# Side-chain chemistry at a nanobody interface with an XRE family regulator

A surface that mixes nonpolar groups with charges and exposed backbone poses a difficult chemical problem. A binder gains by covering the nonpolar parts, but it must also compensate the polar groups for the water it displaces. The site considered here, formed by helices and their connecting loops on an XRE family transcriptional regulator from Pseudomonadota, is such a surface. The binder is a nanobody (VHH) of 116 residues.

Target sequence: MKNKRRSFGKILRQIRVQSGFTQEALGLESGIDRSYISLIERGESSPTLDTILQLCTALDISLSYLAAKYESEMQQE

Starting nanobody sequence: QVQLVESGGGLVQPRGSLRLSCAASGFTVSSAPMSWYRQAPGKEREMVSTIFSRNGRTNYSDSVKGRFTISRDNAKNTVYLHMNSLKPEDTAVYYCNAMVGILDPWGQGTQVTVSS

Backbone model:
């Protein structure tokens, strides 16, 4: 569980930075609290599906893109 | 197969202008977020600008806001970076990147040098 959260948090941070968002700016665009985004990226909270979908909309990515990046990260050992 | 080819770099005087091009093949530039990055010698690669496909939004790093403009030409399947008011600190290799597929393709880069 912790490894899964850390991998998701890593992928979210990578995608956010690629998109040119600070955590604050992504929070404003997505409607998700900045501190919650920070917790998710550090692997300290597991986002709900609704939160994931809001983040995808703000980042202009599909859920399938995010899932593919996550699955690829989980298999890199 | 997905490819990105950057062009348009060169040597320019301070306060000059350049337009960089990123020609894409294997996907449509309007279908994914597209970004410009740059890497100066001895520094980490940094985001410069992103253009989003869905809402037409653009993001810029603070260091280039007001001087650089990212744009998209769907007919040519190309993304541009219009660079104005260039400064010596803008000297770097500029890379194009697309958020498509697992690998997120990168171009080979184009050198921009702003003389002191």
């Amino acid at each position: 569980m912790k490894n899964k959260r850390r991998s998701f948090g890593k992928i979210l941070r990578q995608i956010r930075v690629q998109s040119g968002f600070t955590q604050e700016a992504l929070g404003l665009e997505s409607g998700i609290d900045r501190s919650y985004i920070s917790l998710i990226e550090r692997g300290e909270s597991s986002p709900t599906l609704d939160t994931i979908l809001q983040l995808c909309t703000a980042l202009d990515i599909s859920l399938s893109y995010l899932a593919a990046k996550y699955e690829s990260e989980m298999q890199q050992e | 197969q997905v490819q990105l080819v950057e062009s348009g770099g060169g040597l320019v005087q301070p306060r000059g202008s350049l337009r960089l091009s990123c020609a894409a093949s294997g996907f449509t530039v309007s279908s994914a977020p597209m970004s410009w990055y740059r890497q100066a010698p001895g520094k980490e690669r940094e985001m410069v600008s992103t253009i989003f496909s869905r809402n037409g939004r653009t993001n810029y790093s603070d260091s280039v806001k007001g001087r650089f403009t990212i744009s998209r030409d769907n007919a040519k399947n190309t993304v541009y970076l219009h660079m104005n008011s260039l400064k010596p600190e803008d000297t770097a290799v500029y890379y194009c990147n697309a958020m498509v597929g697992i690998l997120d393709p990168w171009g080979q880069g184009t050198q921009v040098t702003v003389s002191s």

Every structure here is computed, and every outcome is a computational prediction of binding, not a measurement. Numbering runs sequentially along each chain and follows no antibody scheme.

In the starting model, nanobody CDR2 lies across target residues S19 to F21, E29, L59 and D60, while CDR3 reaches target I15, Q18, Y65 and K69. Each design is built from and compared with the reference, the best design up to that point. Changes always refer to the nanobody.

## 1. M99R

M99R, in CDR3, is strongly favored by the calculation. Methionine rests against target I15, Q18 and Y65, whereas arginine hydrogen-bonds to target S19 and lies along I61 and Y65. Nanobody I102 also gains contact with target S64. Arginine probably suits this position because its long stem supplies nonpolar contact while its tip donates hydrogen bonds. The gain comes even though nanobody S35 and N97 lose their bonds to target Q18, and nanobody R54 its salt bridge to target D60. This design becomes the reference.

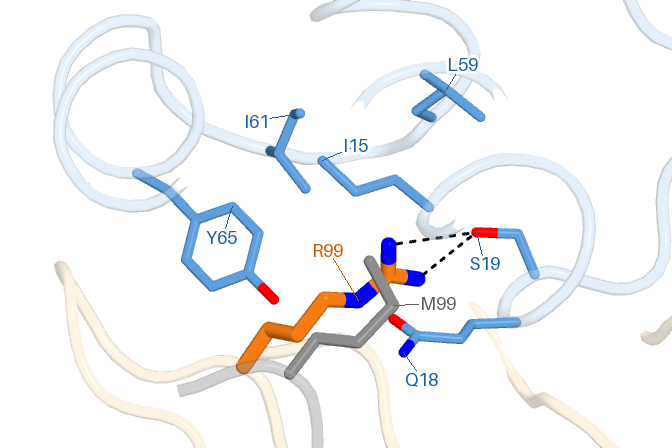
M99R, with the old side chain in gray, the new one in orange, and target residues including Q18, S19, I61 and Y65 in blue. Throughout, dashed lines are the polar contacts of just the one model drawn; the discussion ignores those that don't recur across predictions.

## 2. F52G

The calculation strongly disfavors F52G, in CDR2. The phenylalanine ring touches target S19, F21, L59 and D60, bridging separate stretches of the chain. With glycine, the nanobody can no longer be placed reliably on the target, which suggests that the ring anchors the interface.

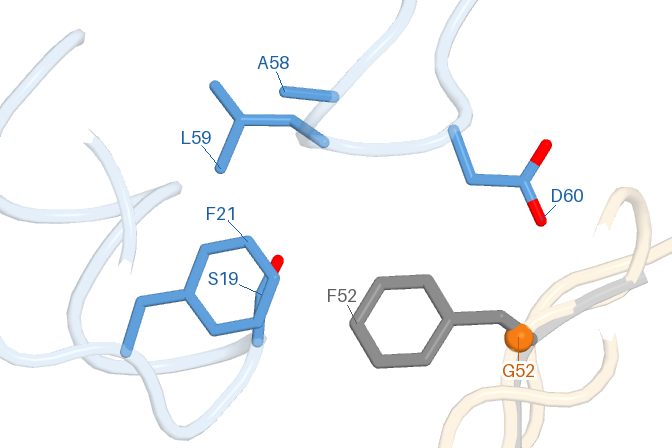
F52G beside target S19, F21, L59 and D60.

## 3. F52L

F52L is disfavored. Leucine keeps contact with target F21 and D60 but loses S19 and L59. A hydrophobic side chain is apparently not enough, and the breadth of the flat ring seems to matter. F52 stays.

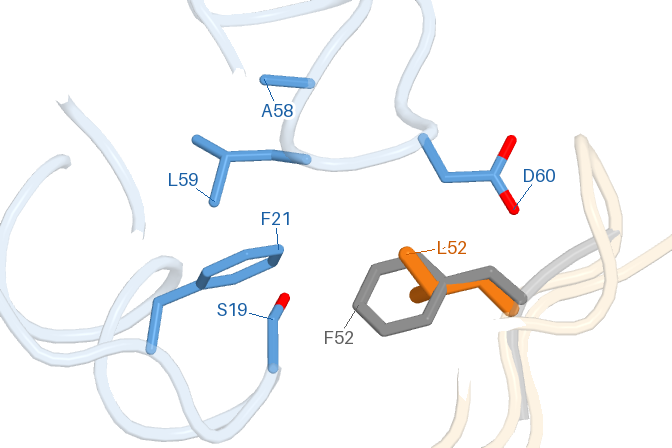
F52L with target S19, F21, L59 and D60.

## 4. T28A and L103D

Together, T28A in CDR1 and L103D in CDR3 are strongly disfavored. Position 28 has no stable target contact in either form, and the faint contact of L103 with target Y65 disappears. Nanobody R99 also loses target I61, and nanobody I102 loses target S64. The new charge may unsettle CDR3, but the two changes cannot be separated.

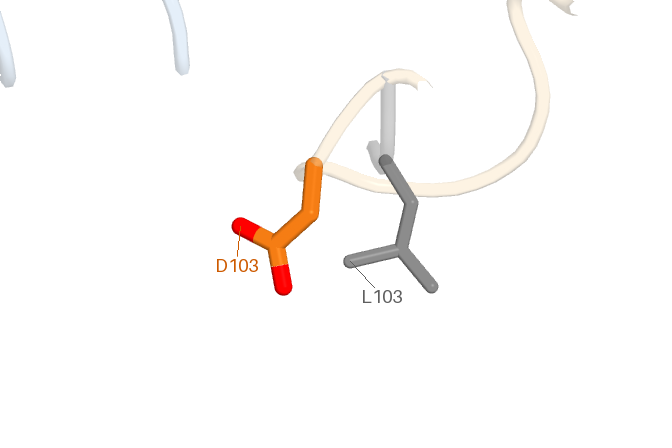
L103D, with no target residue near enough to draw.

## 5. R57H and N59L

The CDR2 pair R57H and N59L is disfavored by the calculation. R57 lies against target F21 and forms a salt bridge with E29, while histidine only grazes E29. Leucine at 59 touches target G20 and F21 but cannot reproduce the asparagine's hydrogen bond to the S19 backbone. New contacts from nanobody M47 and T50 to target S19 evidently do not compensate, and either change could be responsible.

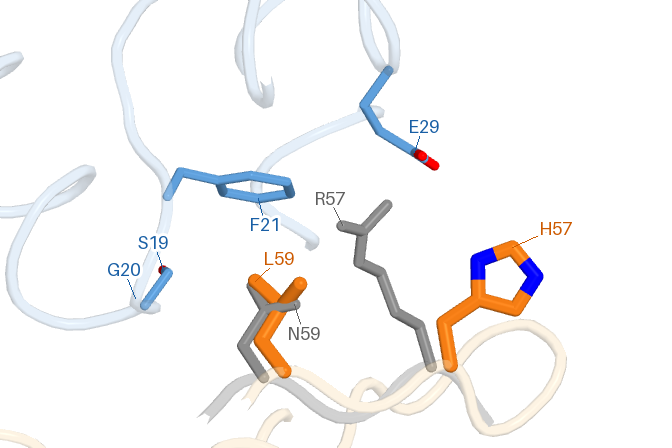
R57H and N59L near target S19, G20, F21 and E29.

## 6. F52P

F52P is strongly disfavored. The aromatic contacts with target S19, F21, L59 and D60 give way to a model with no dependable binding orientation. Proline offers little reach and restricts the backbone, and either property could contribute.

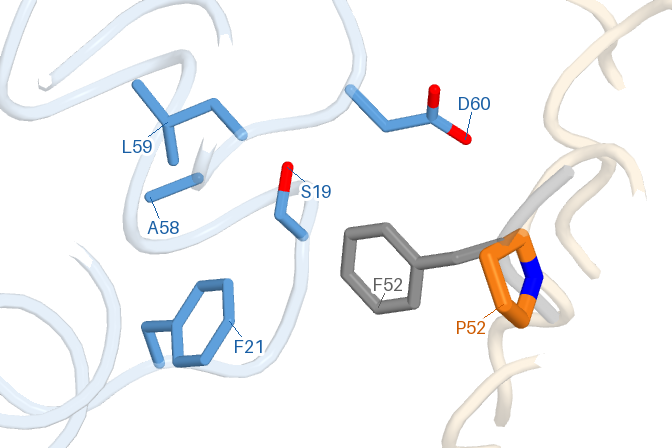
F52P alongside target S19, F21, L59 and D60.

## 7. P33A

The calculation favors P33A, in CDR1. Both residues sit against target D60, so the contacts do not explain the gain. Alanine may let the loop settle more comfortably while keeping a small nonpolar group in place. The reference now carries M99R and P33A.

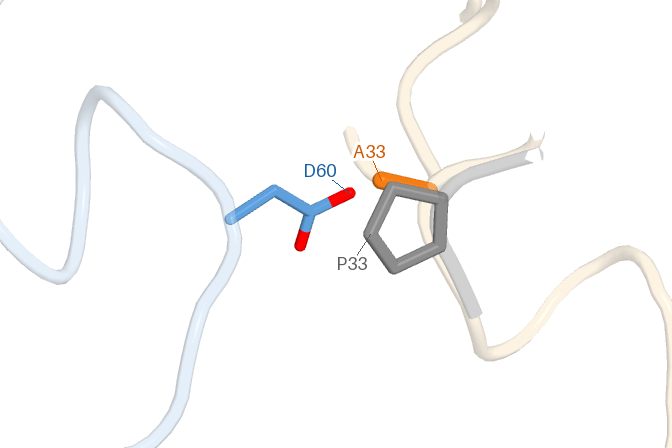
P33A next to target D60.

## 8. S31E

S31E, also in CDR1, is neither favored nor disfavored. Neither serine nor glutamate makes lasting contact with the target, so the added charge presumably stays in solvent. The change is not kept.

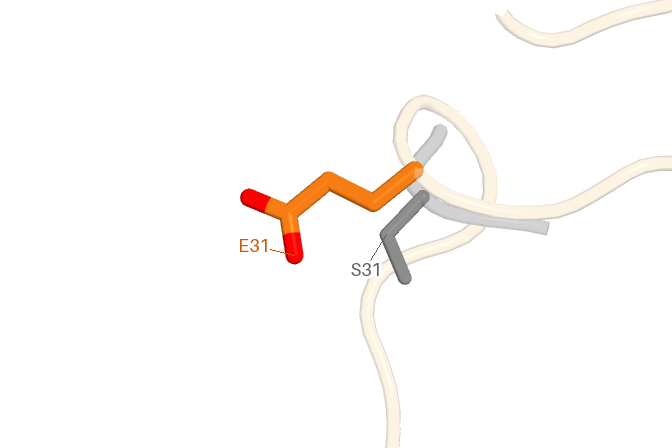
S31E, with no target residue within drawing range.

## 9. S53F and N59D

Combining S53F and N59D in CDR2 gives a strongly disfavored design. In the reference, S53 hydrogen-bonds to target D60 through both backbone and side chain, and N59 bonds to the target S19 backbone. The altered nanobody finds no reliable placement. Phenylalanine lacks the hydroxyl and aspartate lacks the amide donor, so either could be at fault.

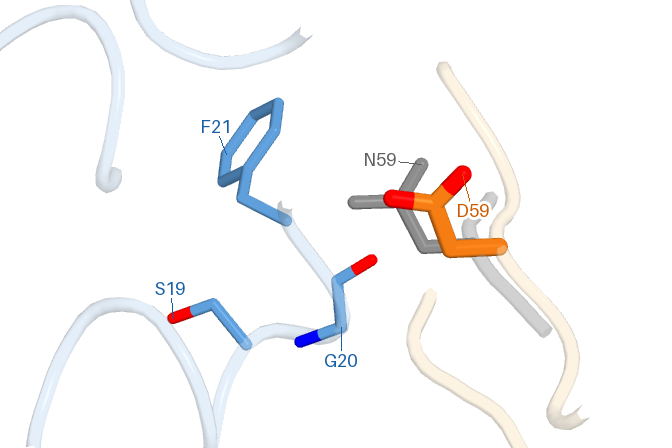
N59D beside target S19, G20 and F21.

## 10. A33S

A33S is disfavored. Serine turns the simple contact with target D60 into a hydrogen bond, and nanobody R99 gains a bond to the target I15 backbone. Additional hydrogen bonds therefore do not guarantee better predicted binding. Since nanobody S53 already serves target D60, another hydroxyl may not repay the cost of shedding its water. A33 is retained.

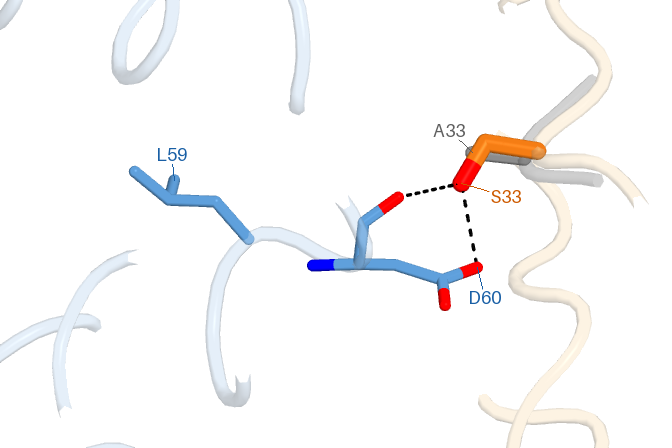
A33S with target L59 and D60.

## 11. L103F

The calculation is essentially indifferent to L103F. Like leucine, phenylalanine only brushes target Y65, so the larger side chain appears to find no further surface to cover. The reference keeps L103.

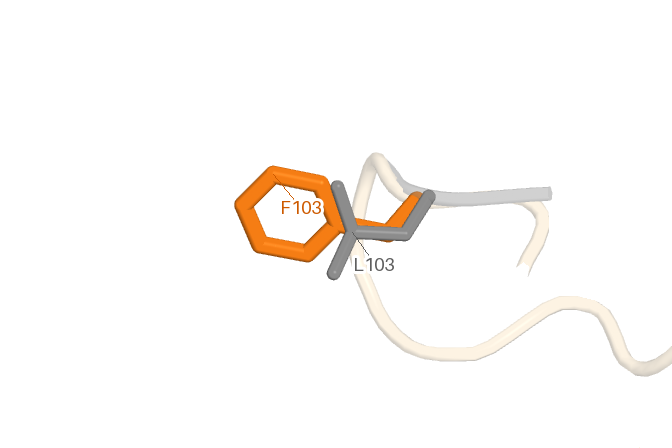
L103F, with no target residue close enough to show.

## 12. R57V and D104P

R57V in CDR2 with D104P in CDR3 is disfavored. Valine loses the contact with target F21 and the salt bridge to E29. Proline loses the aspartate's hydrogen bond to target Y65 and its salt bridge to K69. Nearby contacts shift, with nanobody L103 reaching target A68 and K69 and nanobody I102 leaving target S64. The cost cannot be assigned to either change alone.

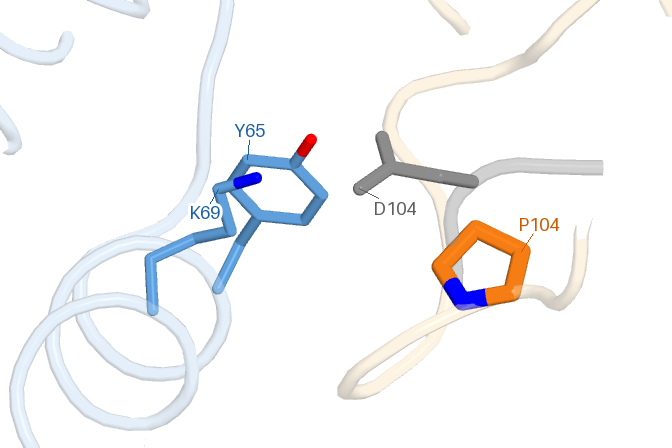
D104P near target Y65 and K69.

## 13. R54L

R54L, in CDR2, is disfavored by the calculation. In the reference, arginine donates a hydrogen bond to the backbone of target T57, near the end of a helix, where carbonyls often lack partners. Leucine has no side-chain donor and merely skims target D60, which plausibly explains the loss.

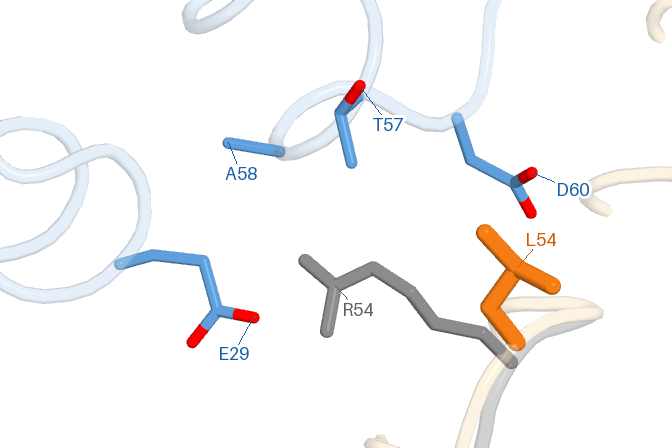
R54L among target E29, T57, A58 and D60.

## 14. F52V and S53Y

The calculation strongly disfavors F52V together with S53Y. The pair removes both the ring that spans target F21 and L59 and the small hydroxyl side chain bonded to D60, and no trustworthy complex emerges. Moving the aromatic ring one position along does not rescue the design, although the individual effects are unresolved.

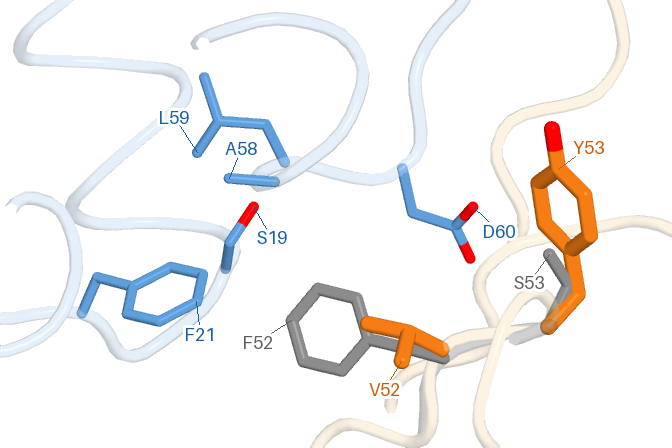
F52V and S53Y facing target S19, F21, L59 and D60.

## 15. S53E

On its own, S53E is strongly disfavored. The nanobody backbone still bonds to target D60, but the serine's side-chain bond is replaced by a carboxylate close to that of D60. The lost donor and the repulsion between like charges are the likely causes.

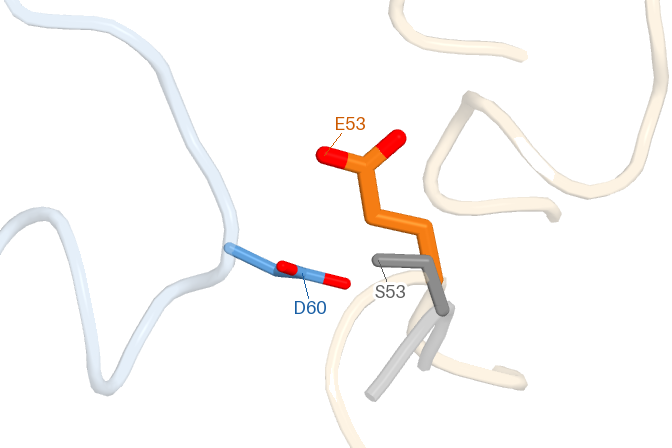
S53E beside target D60.

## 16. R57E

R57E comes out about level with the reference and is not carried forward. Glutamate gives up the contact with target F21 and puts a like charge near E29 in place of a salt bridge, and nanobody F52 loses target L59. Meanwhile, nanobody R54 gains contact with target A58 and a bond to its backbone, which may offset these losses. The R57 salt bridge thus seems dispensable, and its loss alone is a poor explanation for designs 5 and 12.

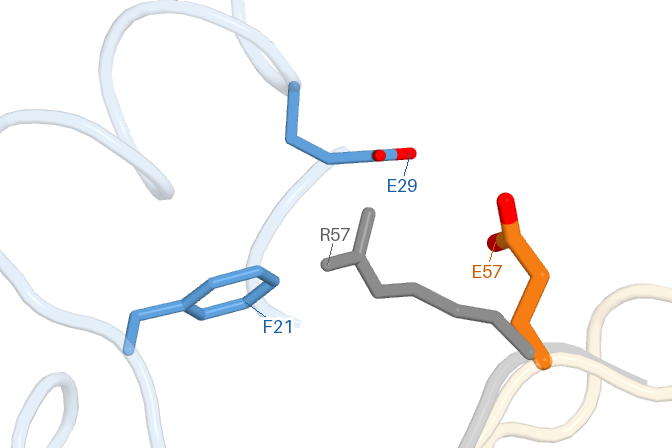
R57E with target F21 and E29.

## 17. S35G and N55Q

S35G in CDR1 with N55Q in CDR2 is favored by the calculation. Glycine drops a marginal contact with target Q18, and position 55 has no persistent target contact before or after. Elsewhere, nanobody T50 gains a bond to the target S19 backbone and nanobody R54 engages target A58 and its backbone, while nanobody I102 loses target A68. The benefit is probably indirect, through a reseating of CDR2, and neither change can be credited alone. Both join the reference.

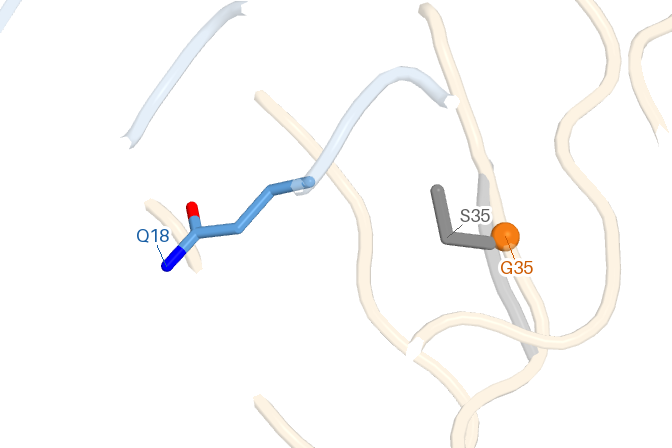
S35G near target Q18.

## 18. A32Y

A32Y, in CDR1, is strongly disfavored. Both side chains make only glancing contact with target D60, but nanobody R54 loses the salt bridge it has in this reference to target E29, along with its bond to the A58 backbone. New contacts from nanobody T50 to target Q18 and from nanobody I102 to target A68 do not make up the difference. The bulky ring may displace neighboring CDR2.

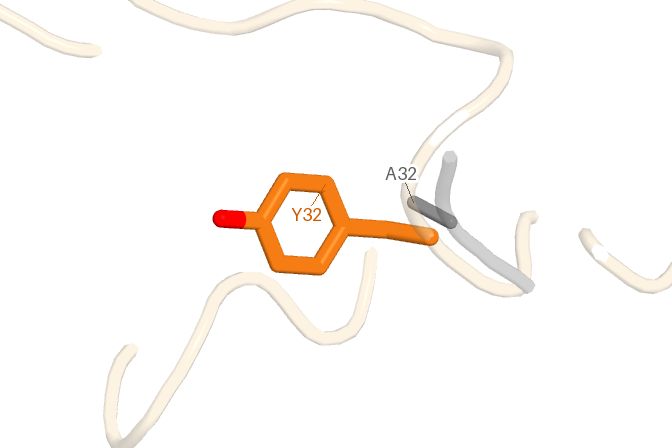
A32Y, with no target residue near enough to appear.

## 19. N59S

The calculation strongly disfavors N59S. Serine preserves both the hydrogen bond to the target S19 backbone and the contact with G20, yet nanobody R54 loses contact with target E29 and its bonds to the T57 and A58 backbone. One interpretation is that the shorter side chain keeps its bond only by shifting CDR2. N59 is retained.

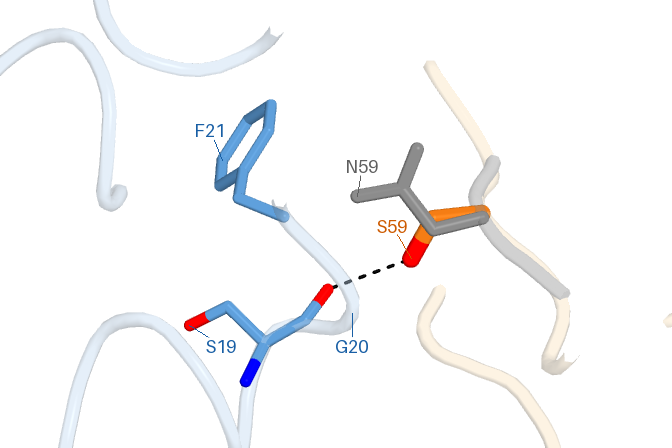
N59S beside target S19, G20 and F21.

## The resulting design and the preferences of the site

Design 17 is the best overall, carrying P33A, S35G, N55Q and M99R. The calculation strongly favors it over the starting nanobody and models its interface with confidence.

Final nanobody sequence: QVQLVESGGGLVQPRGSLRLSCAASGFTVSSAAMGWYRQAPGKEREMVSTIFSRQGRTNYSDSVKGRFTISRDNAKNTVYLHMNSLKPEDTAVYYCNARVGILDPWGQGTQVTVSS

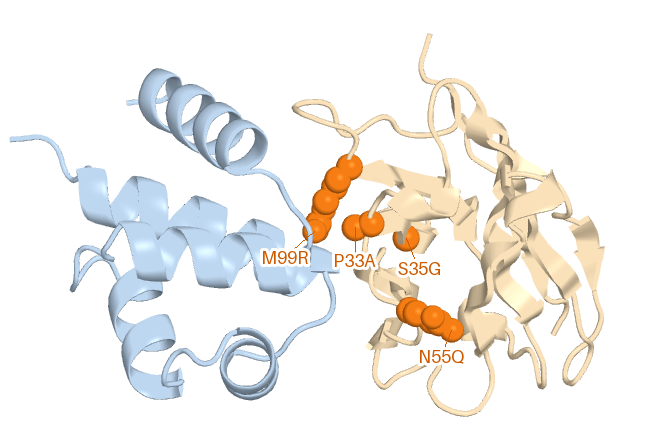
The final complex, with the target in pale blue, the nanobody in pale orange, and side chains that differ from the start as orange spheres.

The predictions favor an aromatic anchor surrounded by well-placed hydrogen-bond donors. In the nanobody, F52 spans target S19, F21, L59 and D60, and none of the smaller replacements matches it. Position 53 appears to need a small donor for target D60, position 54 a long donor such as arginine for target E29 and the T57 and A58 backbone, and position 59 an asparagine for the target S19 backbone. In CDR3, arginine at 99 combines contact along target I61 and Y65 with bonds to S19 and the I15 and L59 backbone. Nanobody D104 pairs with target Y65 and K69, although its value is not tested alone.

Alanine is preferred at nanobody positions 32 and 33, and G35 and Q55 are supported only as a pair. Position 31 tolerates glutamate, 103 tolerates phenylalanine, and 57 even tolerates charge reversal. The predictions argue against shrinking F52, placing an acid at 53 beside target D60, adding bulk at 32, or shortening N59, the last two apparently because they pull nanobody R54 away from its partners on the target.